# An antibody Fv against an ABC transporter protein, swap by swap

The starting design is an antibody Fv that rests its loops against strands and adjoining loops of an ABC transporter ATP-binding protein from Lachnospiraceae.

Target: MVEDLAATCNQLAIMHKGSFLYAGSMKNLAEEAQGKIWVCKVPDEEKAREVERKYRITSKQYVAGGLQLRVISEIQPELECMSVSATLEDAYIYFTNRYNK

Starting design: VH: QVQLVESGGGVAQPGRSLRLSCAASGFTSSGGLMHWVRQAPGKGLEWVAGISLYYSSKYYTDSVKGRFTISRDNSRSTLYLDINSLRAEDTAVYYCARRLPSRRYGNYYLWGLGTLVTVSS VL: DIQVTQSPSSLSAFVGDRVTITCRASQGIYNQLNWYQQKPGRAPKLLISSASRLQRGVPSRFTASGSGTHFTLTISSLQPEDFATYYCQQNYDFSVWAFGGGTKVDIK

In silico complex, binder last:
């Protein structure tokens, strides 16, 4: 039995230890995380590791000016950041991160 | 309201220098990236340069590297573009632009009205 | 660096026509693509952010979609005030911008 994630056509349930963290549409899950996802620029891997210690990061990619980190945060991090739309994966991580403290 | 105003354009001879300025009014924040974008007569938009406060990083398109310098004076909320060794192909309207955060509408992008640089002999 | 290519470079259309403009990115940029409208002698005006988010005051006849590397802007029923040049702009690398070559929409 998978307790972390269950999905059907347009419906999704996220379970942890027998309790629902979320049950509803995939669209509504993504909406819950909107405004919580940031893409932040850092100059190198050393700074990226500092950010990783303070924030939950969902992805990392090199671009022309350094590294861009996809960060989950309730408010804008104190970094060079841009607010971006949440994906379903972002929303899943956002929900699980809230309940893991 | 928030406003960006460019100045410093004009007519210059090849090989000379100009300083363009972009003044911000209606806000006090000095954070975030700021950009210069130019448009030659009858041509499309070309990003020229950008500057970040957080890491003192400066970015340039290849065609202007070594000749243009972007800088900022946070105490006066002014962005500069120093254009050295001017060439005829630098003739353009120069716009400054920046992203402003907006909690309700996501990212808001603010542009100035532009300042014309004409390089002729 | 991330580049965007826009097509067509120009088109002519009648008032009331449906027009579609495309933009392709040199790599995946998720939905980080903006659309601008520019009229002669004016600064560019942001129409669409994040591939599909219509900006305040922009008529609903403007729609846009896309993700990854392929994006479109559509005007469902062209009006006299829509004759302008349209630009796409990648914003995934938000330190180093890039604009498409523009699409001039002329009256026929």
């Amino acid at each position: 039995m998978v307790e972390d994630l269950a999905a059907t056509c347009n419906q999704l349930a996220i379970m942890h230890k027998g309790s629902f963290l979320y049950a509803g549409s995939m669209k509504n899950l993504a909406e819950e995380a909107q405004g919580k996802i940031w893409v932040c620029k850092v100059p190198d891997e050393e700074k990226a590791r500092e950010v990783e210690r303070k924030y939950r990061i969902t992805s990392k990619q090199y671009v022309a000016g350094g590294l861009q980190l996809r960060v989950i945060s309730e408010i804008q991090p104190e970094l060079e950041c841009m607010s971006v739309s949440a994906t379903l994966e972002d929303a899943y991580i956002y929900f699980t991160n809230r309940y893991n403290k | 309201q928030v406003q960006l105003v460019e100045s410093g354009g004009g007519v210059a001879q090849p090989g000379r220098s100009l300083r363009l300025s972009c003044a911000a009014s209606g806000f006090t924040s000095s954070g975030g990236l700021m950009h210069w974008v130019r448009q030659a007569p009858g041509k499309g938009l070309e990003w020229v340069a950008g500057i970040s406060l957080y890491y003192s990083s400066k970015y340039y398109t290849d065609s202007v590297k070594g000749r243009f310098t972007i800088s900022r004076d946070n105490s006066r909320s002014t962005l500069y573009l120093d254009i050295n060794s001017l060439r005829a192909e630098d003739t353009a309207v120069y716009y400054c632009a920046r992203r402003l955060p907006s909690r309700r509408y996501g990212n808001y992008y603010l542009w100035g009205l532009g300042t014309l640089v004409t390089v002729s002999s | 660096d991330i580049q965007v290519t826009q097509s067509p470079s120009s088109l002519s259309a009648f008032v009331g026509d449906r027009v579609t403009i495309t933009c392709r990115a040199s790599q995946g940029i998720y939905n980080q693509l903006n659309w601008y409208q520019q009229k002669p002698g004016r600064a560019p005006k942001l129409l669409i952010s994040s591939a599909s988010r219509l900006q305040r005051g922009v008529p609903s006849r403007f729609t846009a979609s896309g993700s990854g590397t392929h994006f479109t802007l559509t005007i469902s029923s062209l009006q006299p005030e829509d004759f302008a040049t349209y630009y796409c702009q990648q914003n995934y690398d938000f330190s180093v911008w890039a604009f498409g070559g523009g699409t001039k929409v002329d009256i026929k």

All structures and binding effects here are computed predictions, not experimental measurements. H: and L: mark the binder's heavy and light chains, and unprefixed residues belong to the target. Numbering is sequential along each chain.

In CDR-L3, L:D93 forms a salt bridge with K41, L:F94 nestles among V39, C40, K41, Q68 and M82, and L:Y92 hydrogen-bonds to Q61. In CDR-H2, H:S52 hydrogen-bonds to E80, while H:Y54, H:Y55 and H:Y59 lie against target loops. CDR-H3 reaches M82 through H:R99 and H:N107.

## H:R104K + L:Y92F

Consider H:R104K + L:Y92F, which is predicted to improve binding. Without its hydroxyl, L:F92 leans against Q61 instead of hydrogen-bonding to it, and retains its V63 contact and backbone bond to Q68. Neither residue at H:104 steadily touches the target. Elsewhere, H:Y55 gains a hydrogen bond to the K41 backbone. Neither swap can be credited alone, and both carry forward.

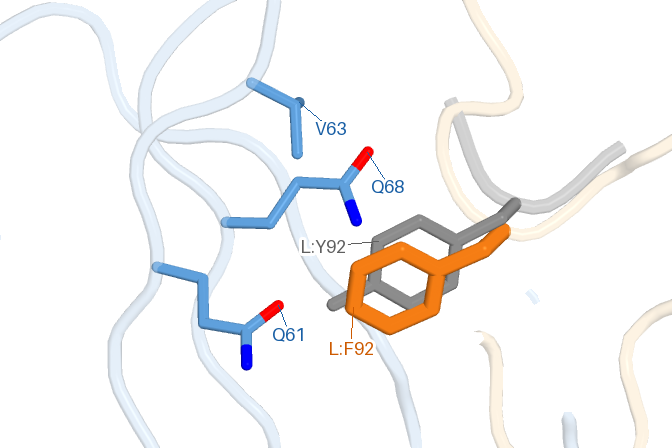
L:Y92F is shown with the old side chain gray, the new one orange, and target residues Q61, V63 and Q68 blue. These views use one predicted model apiece and draw its polar contacts as dashes; some don't hold up in repeat predictions, and the text doesn't count them.

## H:S52R + H:Y54E

Against the best design so far, the H:S52R + H:Y54E variant loses heavily on predicted affinity. Beforehand, H:S52 hydrogen-bonds to E80 and H:Y54 covers L79 and E80. The variant cannot be placed reliably, so any explanation is tentative: arginine may crowd the serine's site, and glutamate may repel E80.

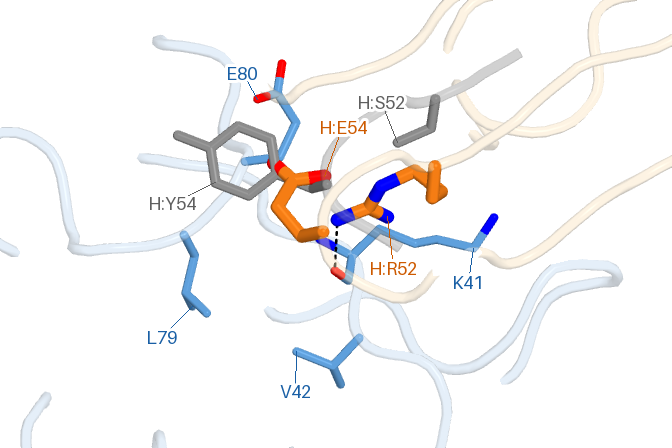
H:S52R and H:Y54E appear with K41, V42, L79 and E80.

## H:Y55F

H:Y55F likely disfavors complex formation in the model. Tyrosine hydrogen-bonds to the K41 backbone, whereas phenylalanine loses that bond and settles against V42, P43, K47 and L79. The hydroxyl may hold the ring in a position that nonpolar contact alone does not secure.

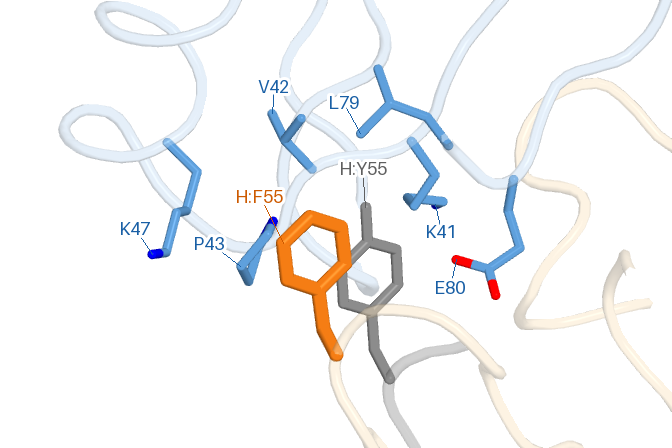
H:Y55F is drawn among K41, V42, P43, K47, L79 and E80.

## H:Y54E + L:F94Y

Per the model, H:Y54E + L:F94Y probably does little to affinity. H:E54 exchanges ring contacts for a negative charge near E80, while L:Y94 keeps V39, K41 and M82 but loses Q68. These changes look unfavorable, so the contacts do not explain the tie. Neither swap is kept.

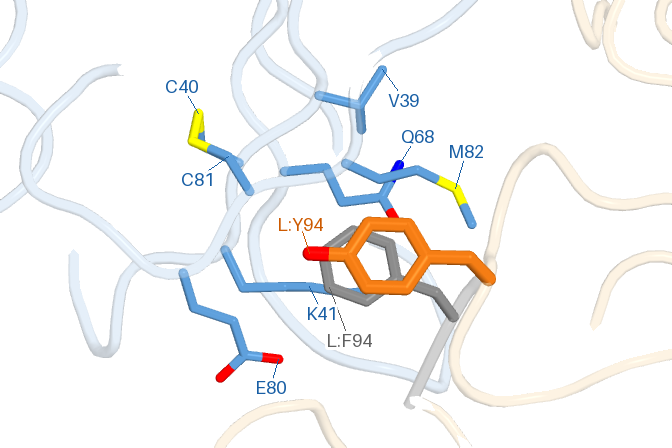
L:F94Y is shown with target residues including V39, K41, Q68 and M82.

## H:Y59W

Think of H:Y59W as a neutral swap for predicted binding. Tryptophan still lies against G65 but lacks tyrosine's hydrogen bond to its backbone. Glycine leaves the main chain exposed, which may suit either flat ring, and new backbone bonds elsewhere, to E80 and S83, may offset the losses. Tyrosine stays.

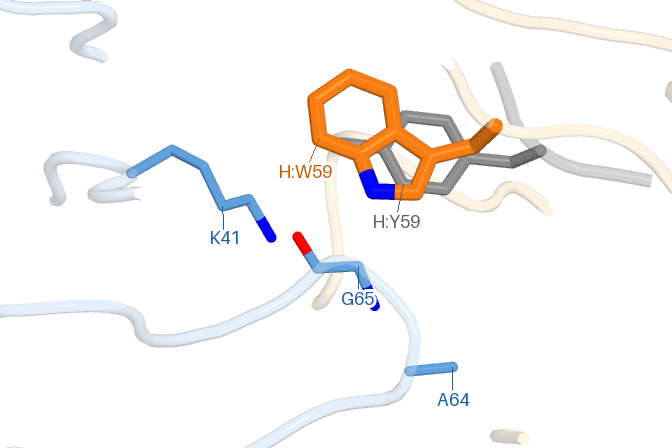
H:Y59W appears beside K41, A64 and G65.

## H:R99Y + L:D93L

Consider H:R99Y + L:D93L, which is predicted to worsen binding greatly. In the best design so far, H:R99 hydrogen-bonds to the C81 backbone, and L:D93 pairs with K41 while bonding to the backbones of A64 and G65. Leucine's side chain can do neither job. That is a plausible cost, but the variant has no trustworthy structure and the swaps cannot be separated.

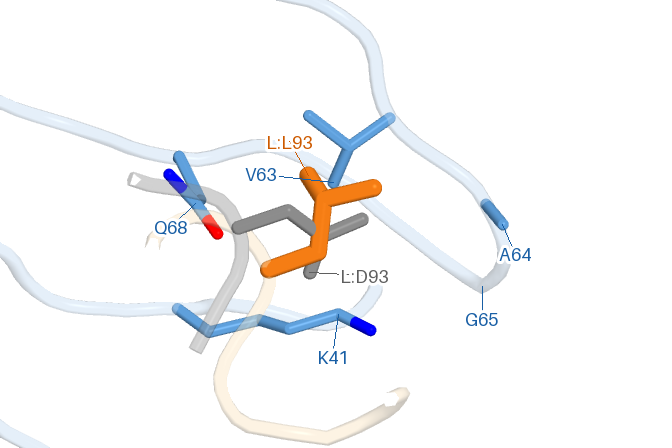
L:D93L is drawn with K41, V63, A64, G65 and Q68.

## H:Y105K

Against the best design so far, the H:Y105K variant loses on computed affinity. The tyrosine rests on Q34, V84 and S85, while lysine finds no lasting partner. Exchanging a broad, well-seated ring for a flexible charged chain probably gives up useful contact surface.

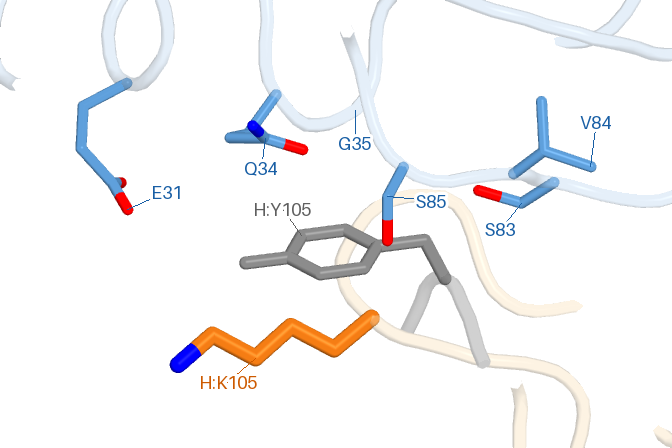
H:Y105K is shown near E31, Q34, G35, S83, V84 and S85.

## H:Y55M + H:Y59S

H:Y55M + H:Y59S is expected to disfavor complex formation strongly. The two tyrosines provide ring contacts and hydrogen bonds to the backbones of K41 and G65, respectively. Methionine has no hydroxyl and serine has little reach, so both footholds may be lost, although the modelled placement is too uncertain to show this.

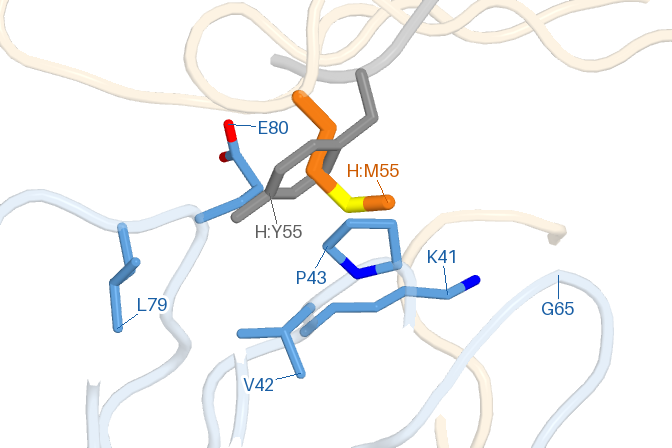
H:Y55M appears with K41, V42, P43, G65, L79 and E80.

## H:G31S + H:L33G

Per the model, H:G31S + H:L33G probably boosts affinity for the target. H:L33 only grazes E80, and neither new residue makes steady contact. The H:R99 bond to C81 even disappears, so the contacts do not explain the gain. A change in CDR-H1 shape or flexibility is one possibility. Both swaps carry forward.

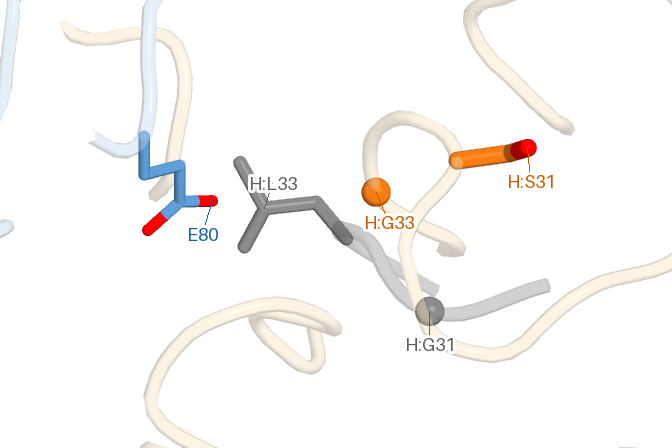
H:G31S and H:L33G are drawn with E80.

## L:D93H

Think of L:D93H as a large downgrade to predicted binding. Aspartate's compact carboxylate suits the positive K41 and the nearby A64 and G65 backbone. Histidine is bulkier and mostly neutral, and no dependable binding arrangement emerges. Because this swap comes alone, it points to the aspartate as an anchor.

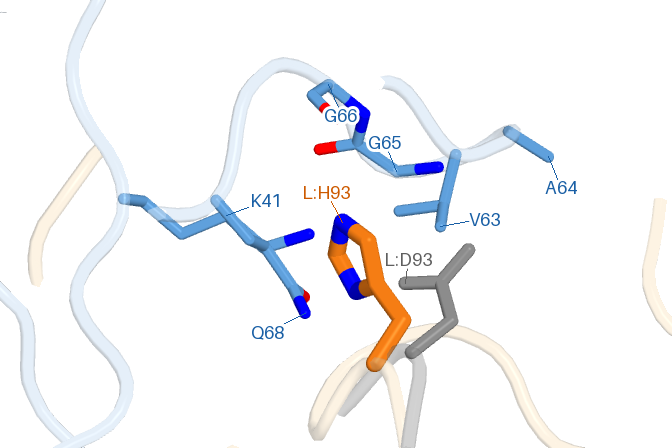
L:D93H is laid onto the earlier design's pose, with K41, V63, A64, G65, G66 and Q68.

## L:Y30E + L:F92S

Consider L:Y30E + L:F92S, which sharply worsens modelled binding. L:E30 keeps a hydrogen bond to S59 and gains a salt bridge with R70. L:S92 hydrogen-bonds to Q61 but gives up the ring's contacts with Q61 and V63, and H:Y59 loses hold of G65. The new polar bonds, which must compete with water, apparently cannot repay the removal of two rings.

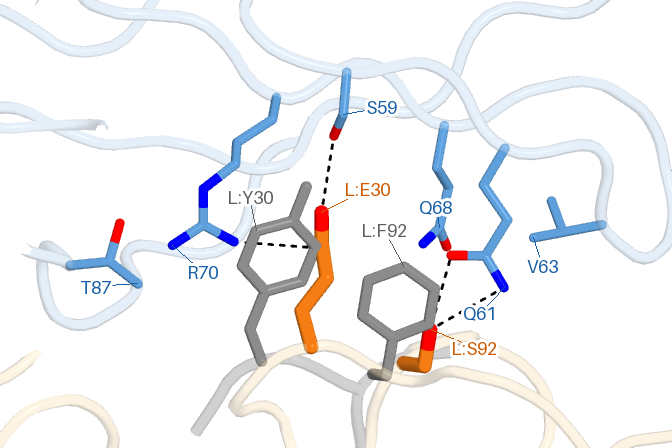
L:Y30E and L:F92S appear with S59, Q61, V63, Q68, R70 and T87.

## H:Y59L

Against the best design so far, the H:Y59L variant loses by a wide margin on predicted affinity. Leucine makes no hydrogen bond to G65 and hardly reaches it. Tryptophan also lacks that bond yet ties, which suggests that the flat aromatic face matters more than the hydroxyl.

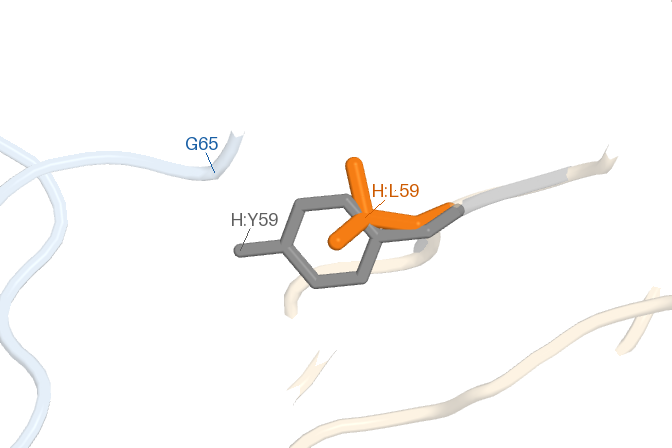
H:Y59L is shown beside G65, with the old binder laid onto the new pose.

## H:Y105R

H:Y105R likely leaves modelled complex formation about the same. Arginine, like lysine earlier, makes no steady contact. By now, however, the tyrosine rests only on Q34 and no longer on V84 and S85, so there may be less to lose. The swap is not kept.

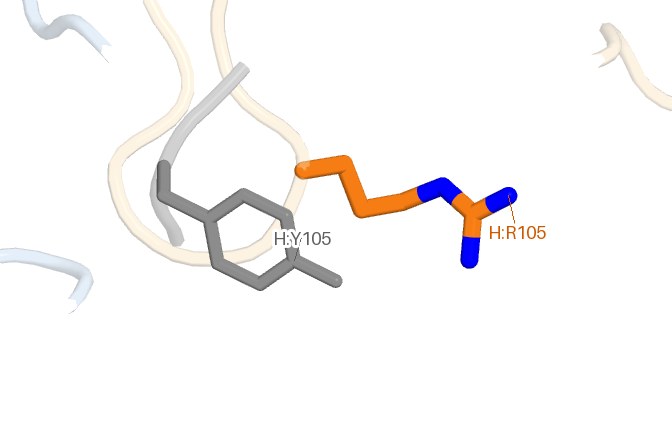
H:Y105R is shown with the old binder laid onto the new pose and no target residue near enough to draw.

## L:D93P

Per the model, L:D93P probably lowers affinity a great deal. Proline removes the charge that pairs with K41 and restricts the loop's backbone, and the complex cannot be modelled with confidence. Since histidine fares similarly, the missing carboxylate is the simplest shared explanation.

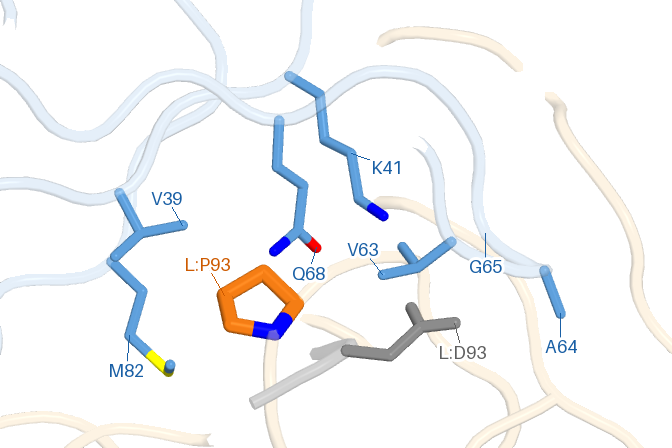
L:D93P is laid onto the earlier design's pose, near target residues including K41, V63, A64 and G65.

## L:N31S

Think of L:N31S as an upgrade to predicted binding. Asparagine only brushes S85 and A86, and serine has no steady contact. The gains appear elsewhere: L:Q27 hydrogen-bonds to Q61, L:Y30 meets T87, and H:Y54 bonds to the E78 backbone. The smaller side chain may let the binder settle more closely. This swap carries forward.

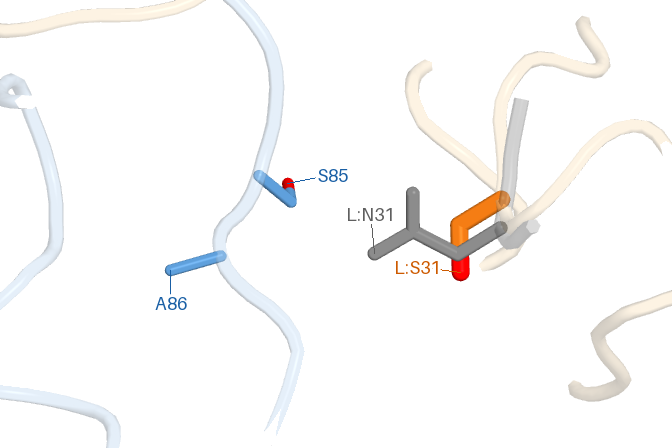
L:N31S appears beside S85 and A86.

## H:Y55F on the updated design

Consider H:Y55F once more, which is again predicted to worsen binding. The ring moves from K41 and E80 to V42 and P43, losing the bond to the K41 backbone. The same result in two backgrounds strengthens the case for this hydroxyl.

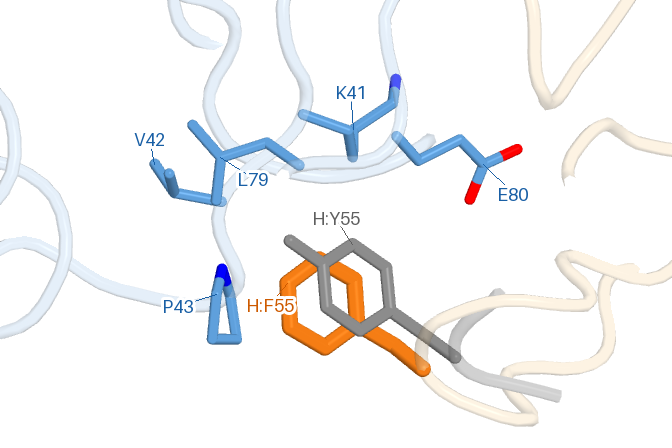
H:Y55F is drawn with K41, V42, P43, L79 and E80.

## H:L53F + H:R99L

Against the best design so far, the H:L53F + H:R99L variant loses on expected affinity. H:F53 gives up a marginal contact with E80, and H:L99 touches M82 just as arginine does. The cost may be indirect, since H:Y55 stops resting against K41, and L:Q27 and L:F94 lose their hydrogen bonds to Q61 and Q68. Which swap is responsible is unclear.

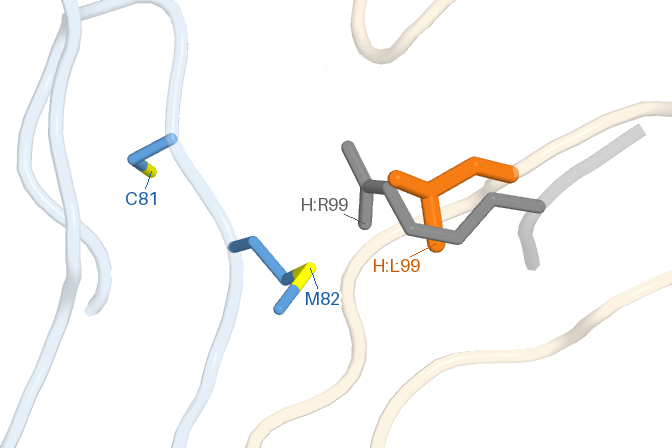
H:R99L is shown next to C81 and M82.

## H:K104G + L:F94Y

H:K104G + L:F94Y likely leaves predicted complex formation little changed. H:G104 gains a backbone bond to S83, and L:Y94 hydrogen-bonds to the backbones of V39 and E80. However, L:Y94 loses Q68, and the bonds from H:N107 to S83 and from L:S95 to K41 disappear. Gains and losses may cancel, and neither swap is kept.

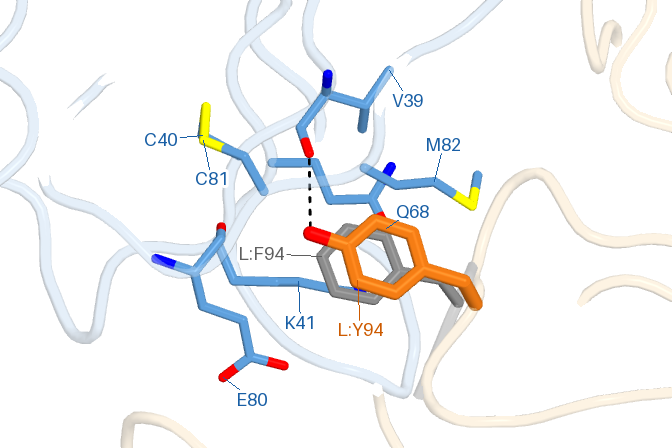
L:F94Y appears among target residues including V39, K41, Q68, E80 and M82.

## The resulting design

The best design overall carries H:G31S + H:L33G + H:R104K + L:N31S + L:Y92F. It is predicted to bind far better than the start, and its interface is modelled with confidence.

Final design: VH: QVQLVESGGGVAQPGRSLRLSCAASGFTSSSGGMHWVRQAPGKGLEWVAGISLYYSSKYYTDSVKGRFTISRDNSRSTLYLDINSLRAEDTAVYYCARRLPSRKYGNYYLWGLGTLVTVSS VL: DIQVTQSPSSLSAFVGDRVTITCRASQGIYSQLNWYQQKPGRAPKLLISSASRLQRGVPSRFTASGSGTHFTLTISSLQPEDFATYYCQQNFDFSVWAFGGGTKVDIK

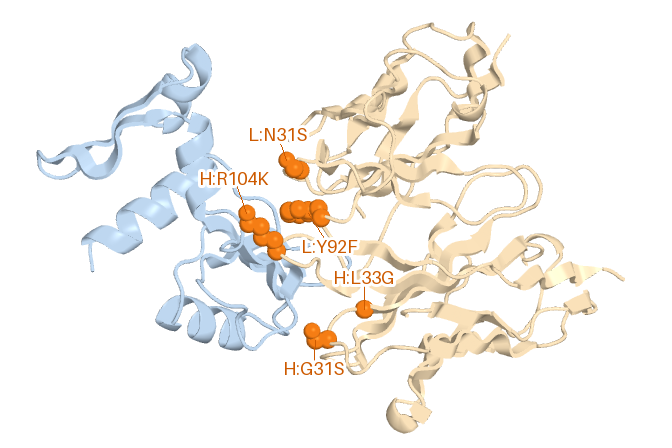
The whole final complex shows the target in pale blue, the binder in pale orange, and side chains that differ from the start as orange spheres.

## What this target wants from a binder

The predictions favor aspartate at L:93, paired with K41 and bonded to the A64 and G65 backbone. They also favor rings along the interface: tyrosine with its hydroxyl at H:55, and tyrosine or tryptophan at H:59 over G65. The best model places phenylalanine at L:92 against Q61 and V63, and either phenylalanine or tyrosine seems to fit at L:94 over V39, K41 and M82, though these two positions change only in paired swaps. It also retains H:S52 at E80, H:R99 at M82 and L:Y30 at R70.

At the margins, the predictions favor small residues: serine at L:31, and serine at H:31 together with glycine at H:33. These make no steady contact, so their benefit is probably indirect.

The predictions argue against replacing L:D93, removing the H:Y55 hydroxyl, or exchanging well-seated rings for small or flexible side chains, even where the exchange adds a salt bridge.